The target is a Brevundimonas protein annotated as "polyketide cyclase / dehydrase and lipid transport".

Target sequence: MDFRVENKIGVPATSDALWEVLSDLGRWPHWNPVFVEAEGALGFGAPLSLVERIEGLGERRVQARLGDWVPYSKLVWAEKRGWQFTSTRYVLIDEIARGSCIVTNGEIYGGMRGESWFMKHRRSLRLACETMNEALRDQALARES

Starting minibinder: MSNAEYRQQKREEQRPFRIMQLIFAFKFYREMGFPLDQIKTILYATAQDPLEREDVADVIEALA

Here is the predicted structure of the unmutated complex.
């Protein structure tokens, strides 16, 4: 069983437009209700410091590292706090036709504390993925209009 | 160009970078201390098409 939440939406925008918004990590607080502080730069394994706000759960500091990232296509970051907790967050962009993308926002939890966190809060965690997806869509469309 | 042809062209243009990135990602998660099962879950969850899933399988077999 995977301890995972995921949301997918269609966005009538190019992968270029979505990536320009997503990859500007320090600007996330400007458009993204889920990450109210963000500091980092693109680079494999680079530190990414975030403050995540999830409705009903408050705020938490995320001390992550960037994992796999592919321009116009995916951004992945992961946090590991000892052996008991992992989380891996991903945003995927799939341009299925010119100017039409499917965007996936998801998170996978591991370790005993991460699995417990998922089981206790899965609906709020899924909603956070959905909220970020919608904010990303709206910001990308605003920039293209 | 059809939508299917456009998607295929994009996938092929990115494949060399994708394989290298998958290798780096696998090694990154291993160095962070992720167990193999979790690394597999992450790599398959972030694979975006059948060719990438095949590449993930190849990387896991080669490096695991």
């Amino acid at each position: 069983m995977d301890f995972r939440v995921e949301n997918k939406i269609g966005v009538p925008a190019t992968s270029d437009a979505l990536w320009e918004v997503l990859s500007d990590l320090g600007r996330w607080p400007h458009w993204n209700p889920v990450f109210v502080e963000a500091e980092g730069a693109l680079g494999f394994g680079a530190p990414l410091s975030l403050v995540e706000r999830i409705e009903g759960l408050g705020e938490r500091r995320v001390q992550a590292r960037l994992g796999d990232w592919v321009p116009y296509s995916k951004l992945v970051w992961a946090e590991k706090r000892g052996w008991q907790f992992t989380s891996t967050r991903y945003v995927l962009i799939d341009e299925i036709a010119r100017g039409s993308c499917i965007v996936t926002n998801g998170e996978i939890y591991g370790g005993m504390r991460g699995e417990s966190w998922f089981m206790k809060h899965r609906r709020s965690l899924r909603l956070a993925c959905e909220t970020m997806n919608e904010a990303l869509r709206d910001q990308a469309l605003a920039r293209e209009s | 160009m059809s939508n299917a042809e456009y998607r295929q062209q994009k996938r092929e243009e990115q494949r060399p970078f994708r394989i290298m990135q998958l290798i780096f990602a696998f090694k990154f998660y291993r160095e962070m201390g992720f167990p193999l099962d979790q690394i597999k879950t992450i790599l398959y969850a972030t694979a975006q098409d059948p060719l990438e899933r095949e590449d993930v399988a190849d990387v896991i077999e080669a490096l695991a």

All structures and effects on binding described here are computed predictions, not measurements.

## Variant 1: N3M and E52D

In the starting design, our first reference, N3 in helix 1 rests against target A97, and E52 in helix 3 forms a salt bridge with target K74. Summary for N3M and E52D: a neutral change in predicted binding.

Neither new residue holds a steady contact. Aspartate keeps the charge but is probably too short to reach K74, and both original contacts appear dispensable.

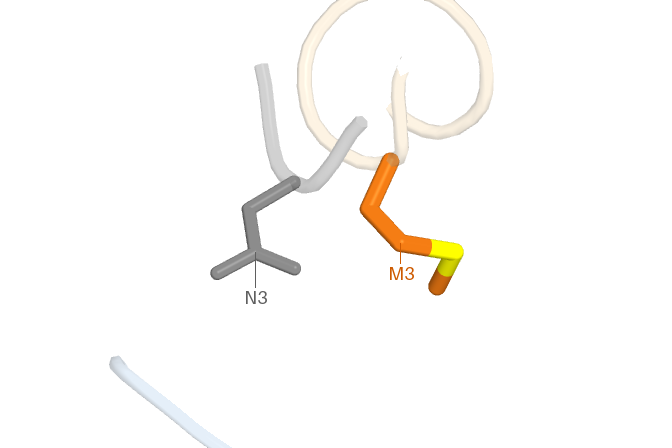
N3M, with the old binder laid onto the new pose, the old side chain gray and the new one orange; target residues, blue in close-ups, are too distant to be drawn here. Only one of the repeated predictions is pictured each time, with dashes for its possible hydrogen bonds; a bond that most other predictions lack is treated as absent in the text.

## Variant 2: Y6F and Q14E

Y6 and Q14 lie in helix 1, neither in steady contact with the target. Replacing them probably makes no difference to binding.

F6 settles against target E95, I96, A97 and R98, while E14 only grazes target S73. Binder Q48 loses its hydrogen bond to the S73 backbone, so gains and losses may cancel.

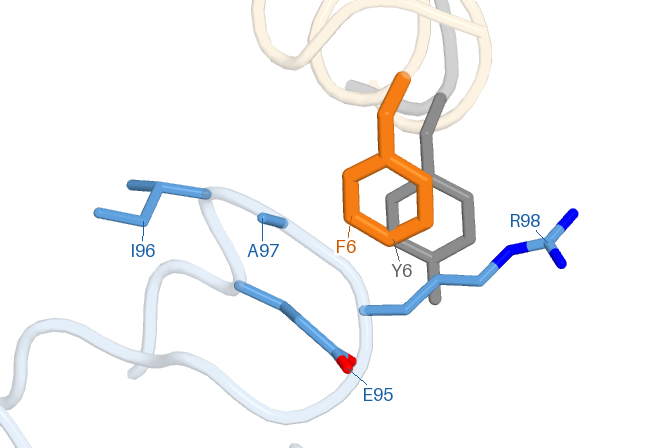
Y6F with target E95, I96, A97 and R98.

## Variant 3: R7W and Q48F

R7 in helix 1 brushes target E95. Q48, in the loop after helix 2, hydrogen-bonds to target S73 and the I93 backbone, and lies against K74 and L92. The call on predicted binding: no difference.

W7 finds no steady partner. F48 covers target S73, K74, L92, I93 and D94, and this broad ring contact may compensate for the lost hydrogen bonds.

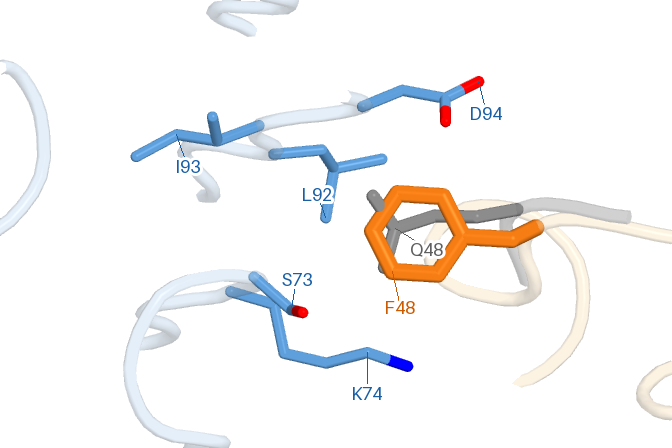
Q48F with target S73, K74, L92, I93 and D94.

## Variant 4: Q21N and Y29F

Both positions are in helix 1. Q21 rests on target D68, and Y29 lightly touches target G67, D68, V76, A78 and T88. The predicted outcome is a gain of affinity, and this variant becomes the reference.

N21 hydrogen-bonds to the target's W69 backbone and contacts F44 and V70. F29 sits firmly on G67, A78 and T88. Binder K10 gains a salt bridge to target E95, while binder F28 leaves F44. Removing the hydroxyl plausibly lets ring 29 settle onto small side chains, though either replacement could be responsible.

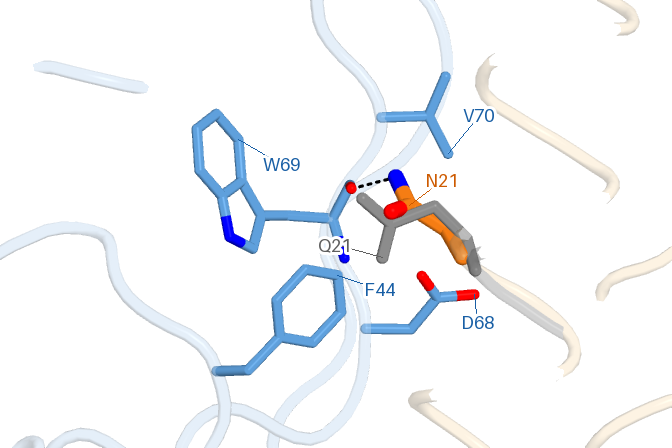
Q21N with target F44, D68, W69 and V70.

## Variant 5: R7W and K10R

In the new reference, R7 contacts target I96, and K10, a helical turn further on, pairs with target E95. Summary for R7W and K10R: no real change in expected binding.

W7 lies against E95, but R10 has no steady partner. Binder Y6 loses contacts with E95 and A97, and binder Q48 gains a hydrogen bond to target D94. The K10 salt bridge seems expendable.

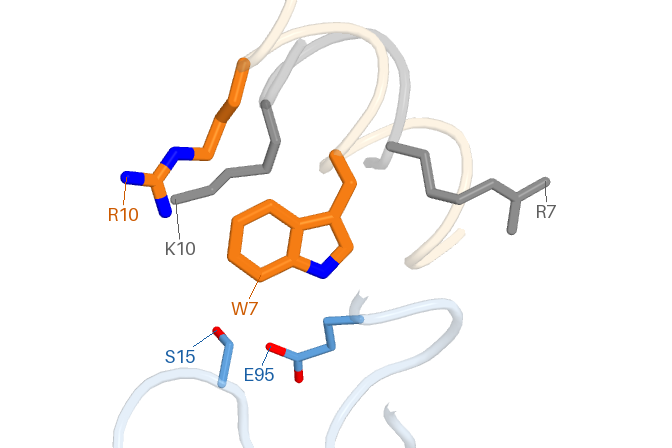
R7W and K10R with target S15 and E95, the old binder laid onto the new pose.

## Variant 6: N21Q and F28L

N21 touches target F44, V70 and the W69 backbone. F28, also in helix 1, spreads over target G45, R65, L66 and G67. These replacements probably leave binding unchanged.

Q21 retains only the W69 hydrogen bond, and the smaller L28 only the two glycines. Since glutamine returns without evident cost, F29 looks the likelier source of the gain in variant 4, although F28L clouds the comparison.

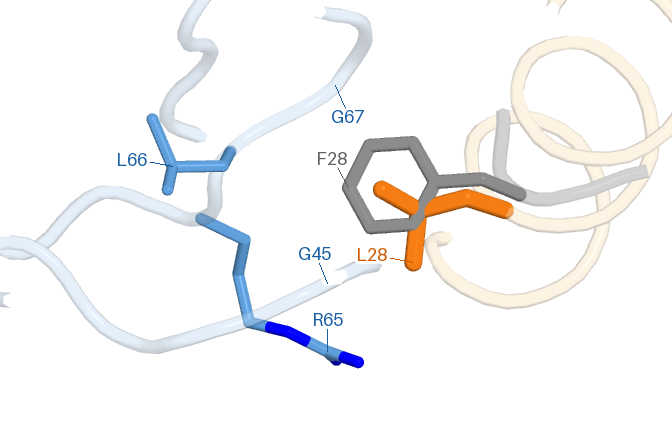
F28L with target G45, R65, L66 and G67.

## Variant 7: R7K and F29Y

R7 lies against target I96, and F29 against target G67, A78 and T88. The call on predicted binding: worse, so the reference stays.

K7 forms a salt bridge with target D94, but Y29 keeps only G67. A hydroxyl is costly to bury without a partner and may push the ring away from A78 and T88. This mirrors variant 4 and again points to position 29, without excluding an effect of R7K.

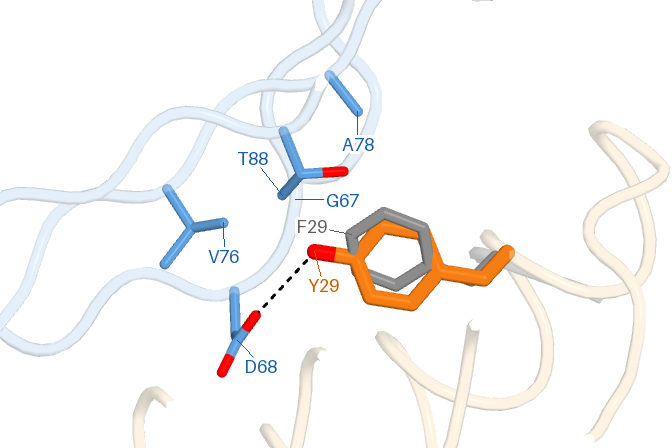
F29Y with target G67, D68, V76, A78 and T88.

## Variant 8: Q14R and R18H

Along helix 1, Q14 skims target P71, Y72 and S73, and R18 has no steady contact. The predicted outcome is no change in affinity.

Both new side chains touch the target only faintly, probably too little to matter. Salt bridges appear from binder R7 to target D94 and from binder K10 to target D16, with no evident benefit.

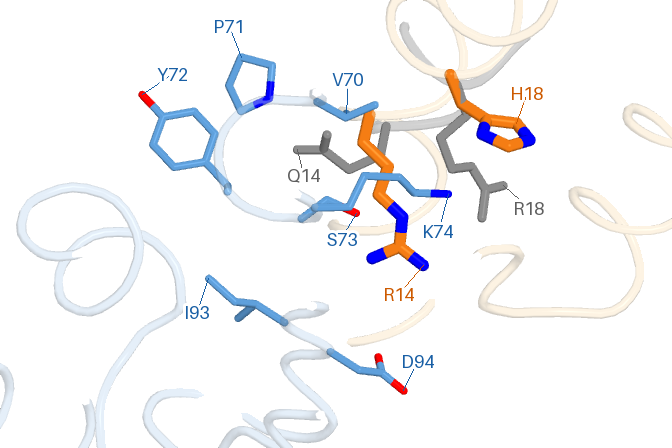
Q14R and R18H with target V70, P71, Y72, S73, K74, I93 and D94.

## Variant 9: Y6F and K10R

In the current reference, Y6 lies along target E95 through R98 and hydrogen-bonds to E95, which is also the partner of K10. Summary for Y6F and K10R: predicted to be neutral.

F6 gives up the hydrogen bond and I96 but keeps its other contacts. R10 pairs with E95 and hydrogen-bonds to target S15. Preserving both ring and charge may explain the tolerance.

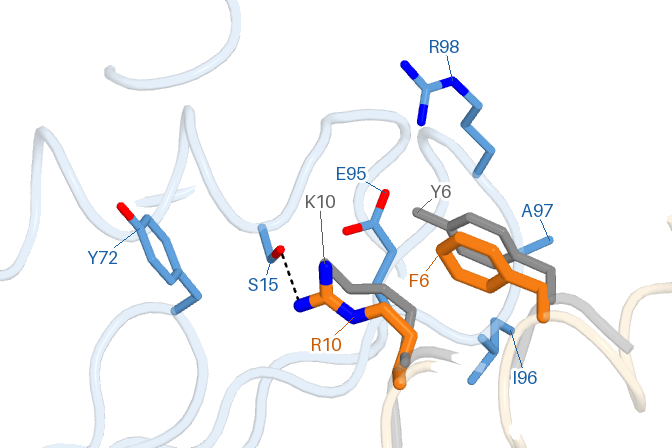
Y6F and K10R with target S15, Y72, E95, I96, A97 and R98.

## Variant 10: Y6F and F24A

Y6 covers target E95 through R98, and F24 in helix 1 leans on target F44. This pair probably has no effect on binding.

F6 stays on the same stretch without the hydrogen bond, and even the small A24 still touches F44. An aromatic ring at position 24 therefore appears optional.

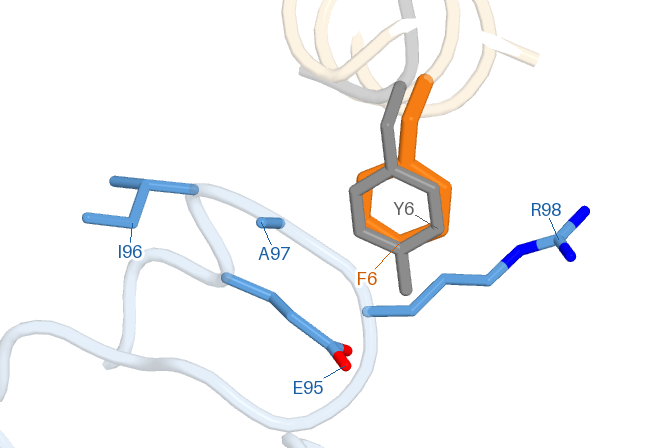
Y6F with target E95, I96, A97 and R98.

## Variant 11: Y6R and G33A

Y6 again starts on target E95 through R98. G33, in the loop after helix 1, just reaches target K80. The call on expected binding: about the same.

A33 remains marginal, R6 has no steady contact, and binder K10 loses its salt bridge. Binder Q48 gains a hydrogen bond to target D94. Either that compensates, or the start of helix 1 contributes little.

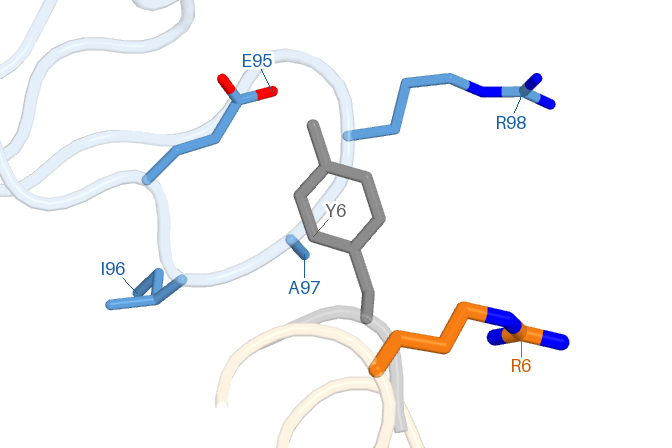
Y6R with target E95, I96, A97 and R98.

## Variant 12: I42E and Q48K

I42 in helix 2 sits on target T88. Q48 hydrogen-bonds to target S73 and I93 and touches L92. The predicted outcome is a large loss of affinity, and the reference stays.

E42 still contacts T88 and adds a hydrogen bond to it. K48 keeps most of the glutamine's contacts and reaches D94, but the bond to the S73 backbone goes, as does binder K10's salt bridge.

Such modest contact changes do not explain the size of the loss. One inference is that stripping water from a charge at 42 costs more than a hydrogen bond repays. K48 may also be repelled by target K74; the two effects cannot be separated.

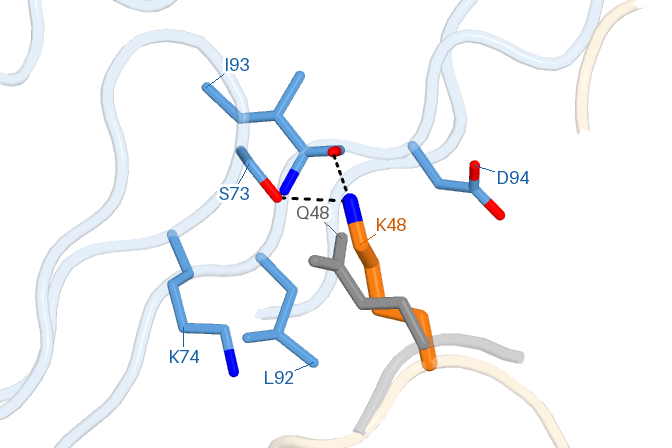
Q48K with target S73, K74, L92, I93 and D94.

## Variant 13: F34L and E52D

F34, in the first loop, contacts target A78, K80 and T86, and E52 pairs with target K74. Summary for F34L and E52D: neutral for modelled binding.

L34 keeps only T86, and D52 again loses the salt bridge. Binder F29 leaves target G67 and A78, while binder F28 picks up A78, so neighboring rings may partly cover for each other.

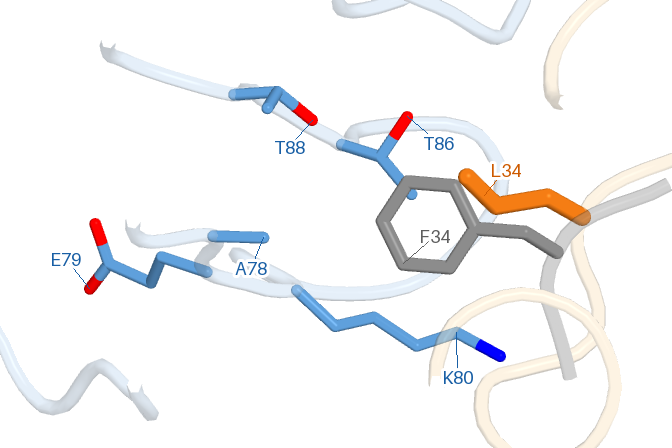
F34L with target A78, E79, K80, T86 and T88.

## Variant 14: R7Y and M20K

R7 touches target I96, while M20, midway along helix 1, has no steady contact. These replacements probably do not alter binding.

Y7 hydrogen-bonds to target D94 and rests on E95 and I96. K20 stays clear of the target, presumably in water, where a charge is easily accommodated.

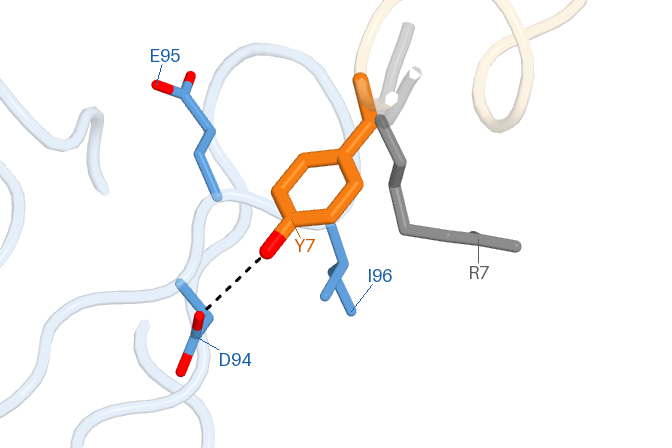
R7Y with target D94, E95 and I96.

## Variant 15: Y6F and P50A

Y6 lies on target E95 through R98, hydrogen-bonded to E95. P50, in helix 3, makes no steady target contact. The call on predicted binding: better, and this variant becomes the reference.

F6 contacts E95, A97 and R98, and A50 stays off the target. Binder R7 gains a salt bridge to target D94 and binder K10 a hydrogen bond to target S15, while binder Q48 loses its bond to the S73 backbone.

These contacts do not readily explain the gain. Y6F appeared in neutral variants before, so P50A may help indirectly by relaxing the backbone, but it is never tested alone.

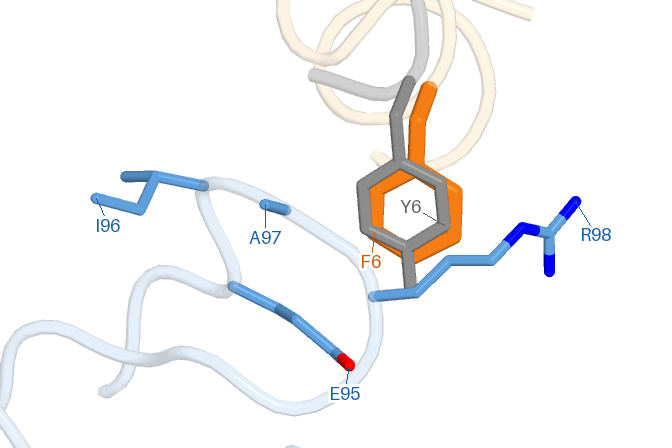
Y6F with target E95, I96, A97 and R98.

## Variant 16: A25S and T41R

A25 in helix 1 sits against target D68, and T41 in helix 2 against target I108. The predicted outcome is a loss of affinity, so the reference stays.

S25 keeps D68 and adds a hydrogen bond to the target's G67 backbone, and R41 still touches I108. Serine favors helices less than alanine, and a charge suits isoleucine poorly, so either could be at fault.

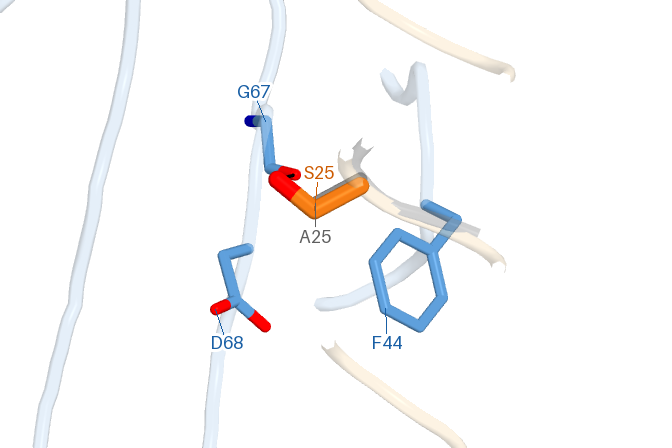
A25S with target F44, G67 and D68.

## Variant 17: F24Y and A25S

F24 contacts target F44, and its neighbor A25 contacts target D68. Summary for F24Y and A25S: a predicted setback, and neither is kept.

Y24 stays on F44, and S25 again bonds to the G67 backbone. Binder Q14 loses a hydrogen bond to the target's P71 backbone. A25S is common to this setback and the previous one, which suggests that its hydroxyl costs more than it returns, though it is never isolated.

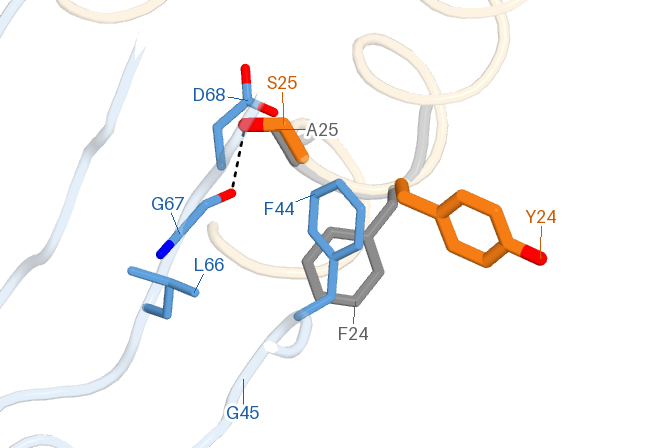
A25S and F24Y with target F44, G45, L66, G67 and D68.

## What the predictions favor

The best design is variant 15, carrying Y6F, Q21N, Y29F and P50A. It is predicted to bind far better than the start, with a confidently modelled interface.

Final minibinder: MSNAEFRQQKREEQRPFRIMNLIFAFKFFREMGFPLDQIKTILYATAQDALEREDVADVIEALA

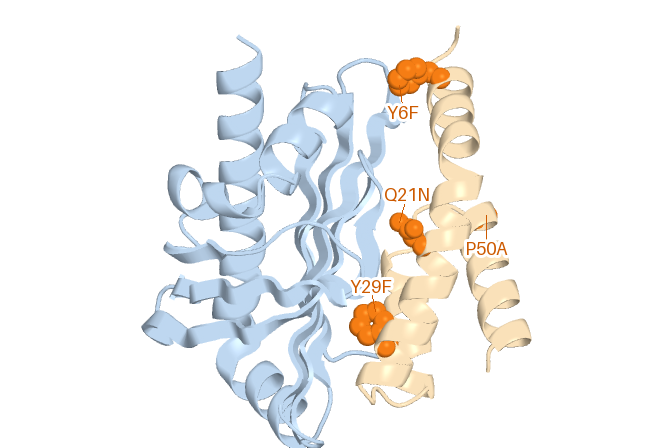
The final complex, with the target pale blue, the binder pale orange and side chains that differ from the start as orange spheres.

The predictions favor a largely nonpolar face against the target's strands. Phenylalanine at binder position 29 covers target G67, A78 and T88, with alanine at 25 beside D68 and isoleucine at 42 on T88. Binder positions 28 and 34 accept phenylalanine or leucine, and an amide at 21 reaches the target's W69 backbone. Binder Q38 and T46, never varied, hydrogen-bond to target T86 and K74. Position 48 accepts glutamine or phenylalanine beside target L92.

Binder positions 6, 7 and 10, near target D94 through R98, tolerate varied side chains, and extra salt bridges there bring no reliable predicted gain. Alanine at 50 is worth keeping, though its role is uncertain.

The features to avoid, each inferred from paired replacements, are hydroxyls at binder positions 25 and 29, the charged combination of E42 and K48, and possibly R41 or Y24. On this target, a new hydrogen bond does not appear to make up for placing a polar group where a nonpolar one already fits.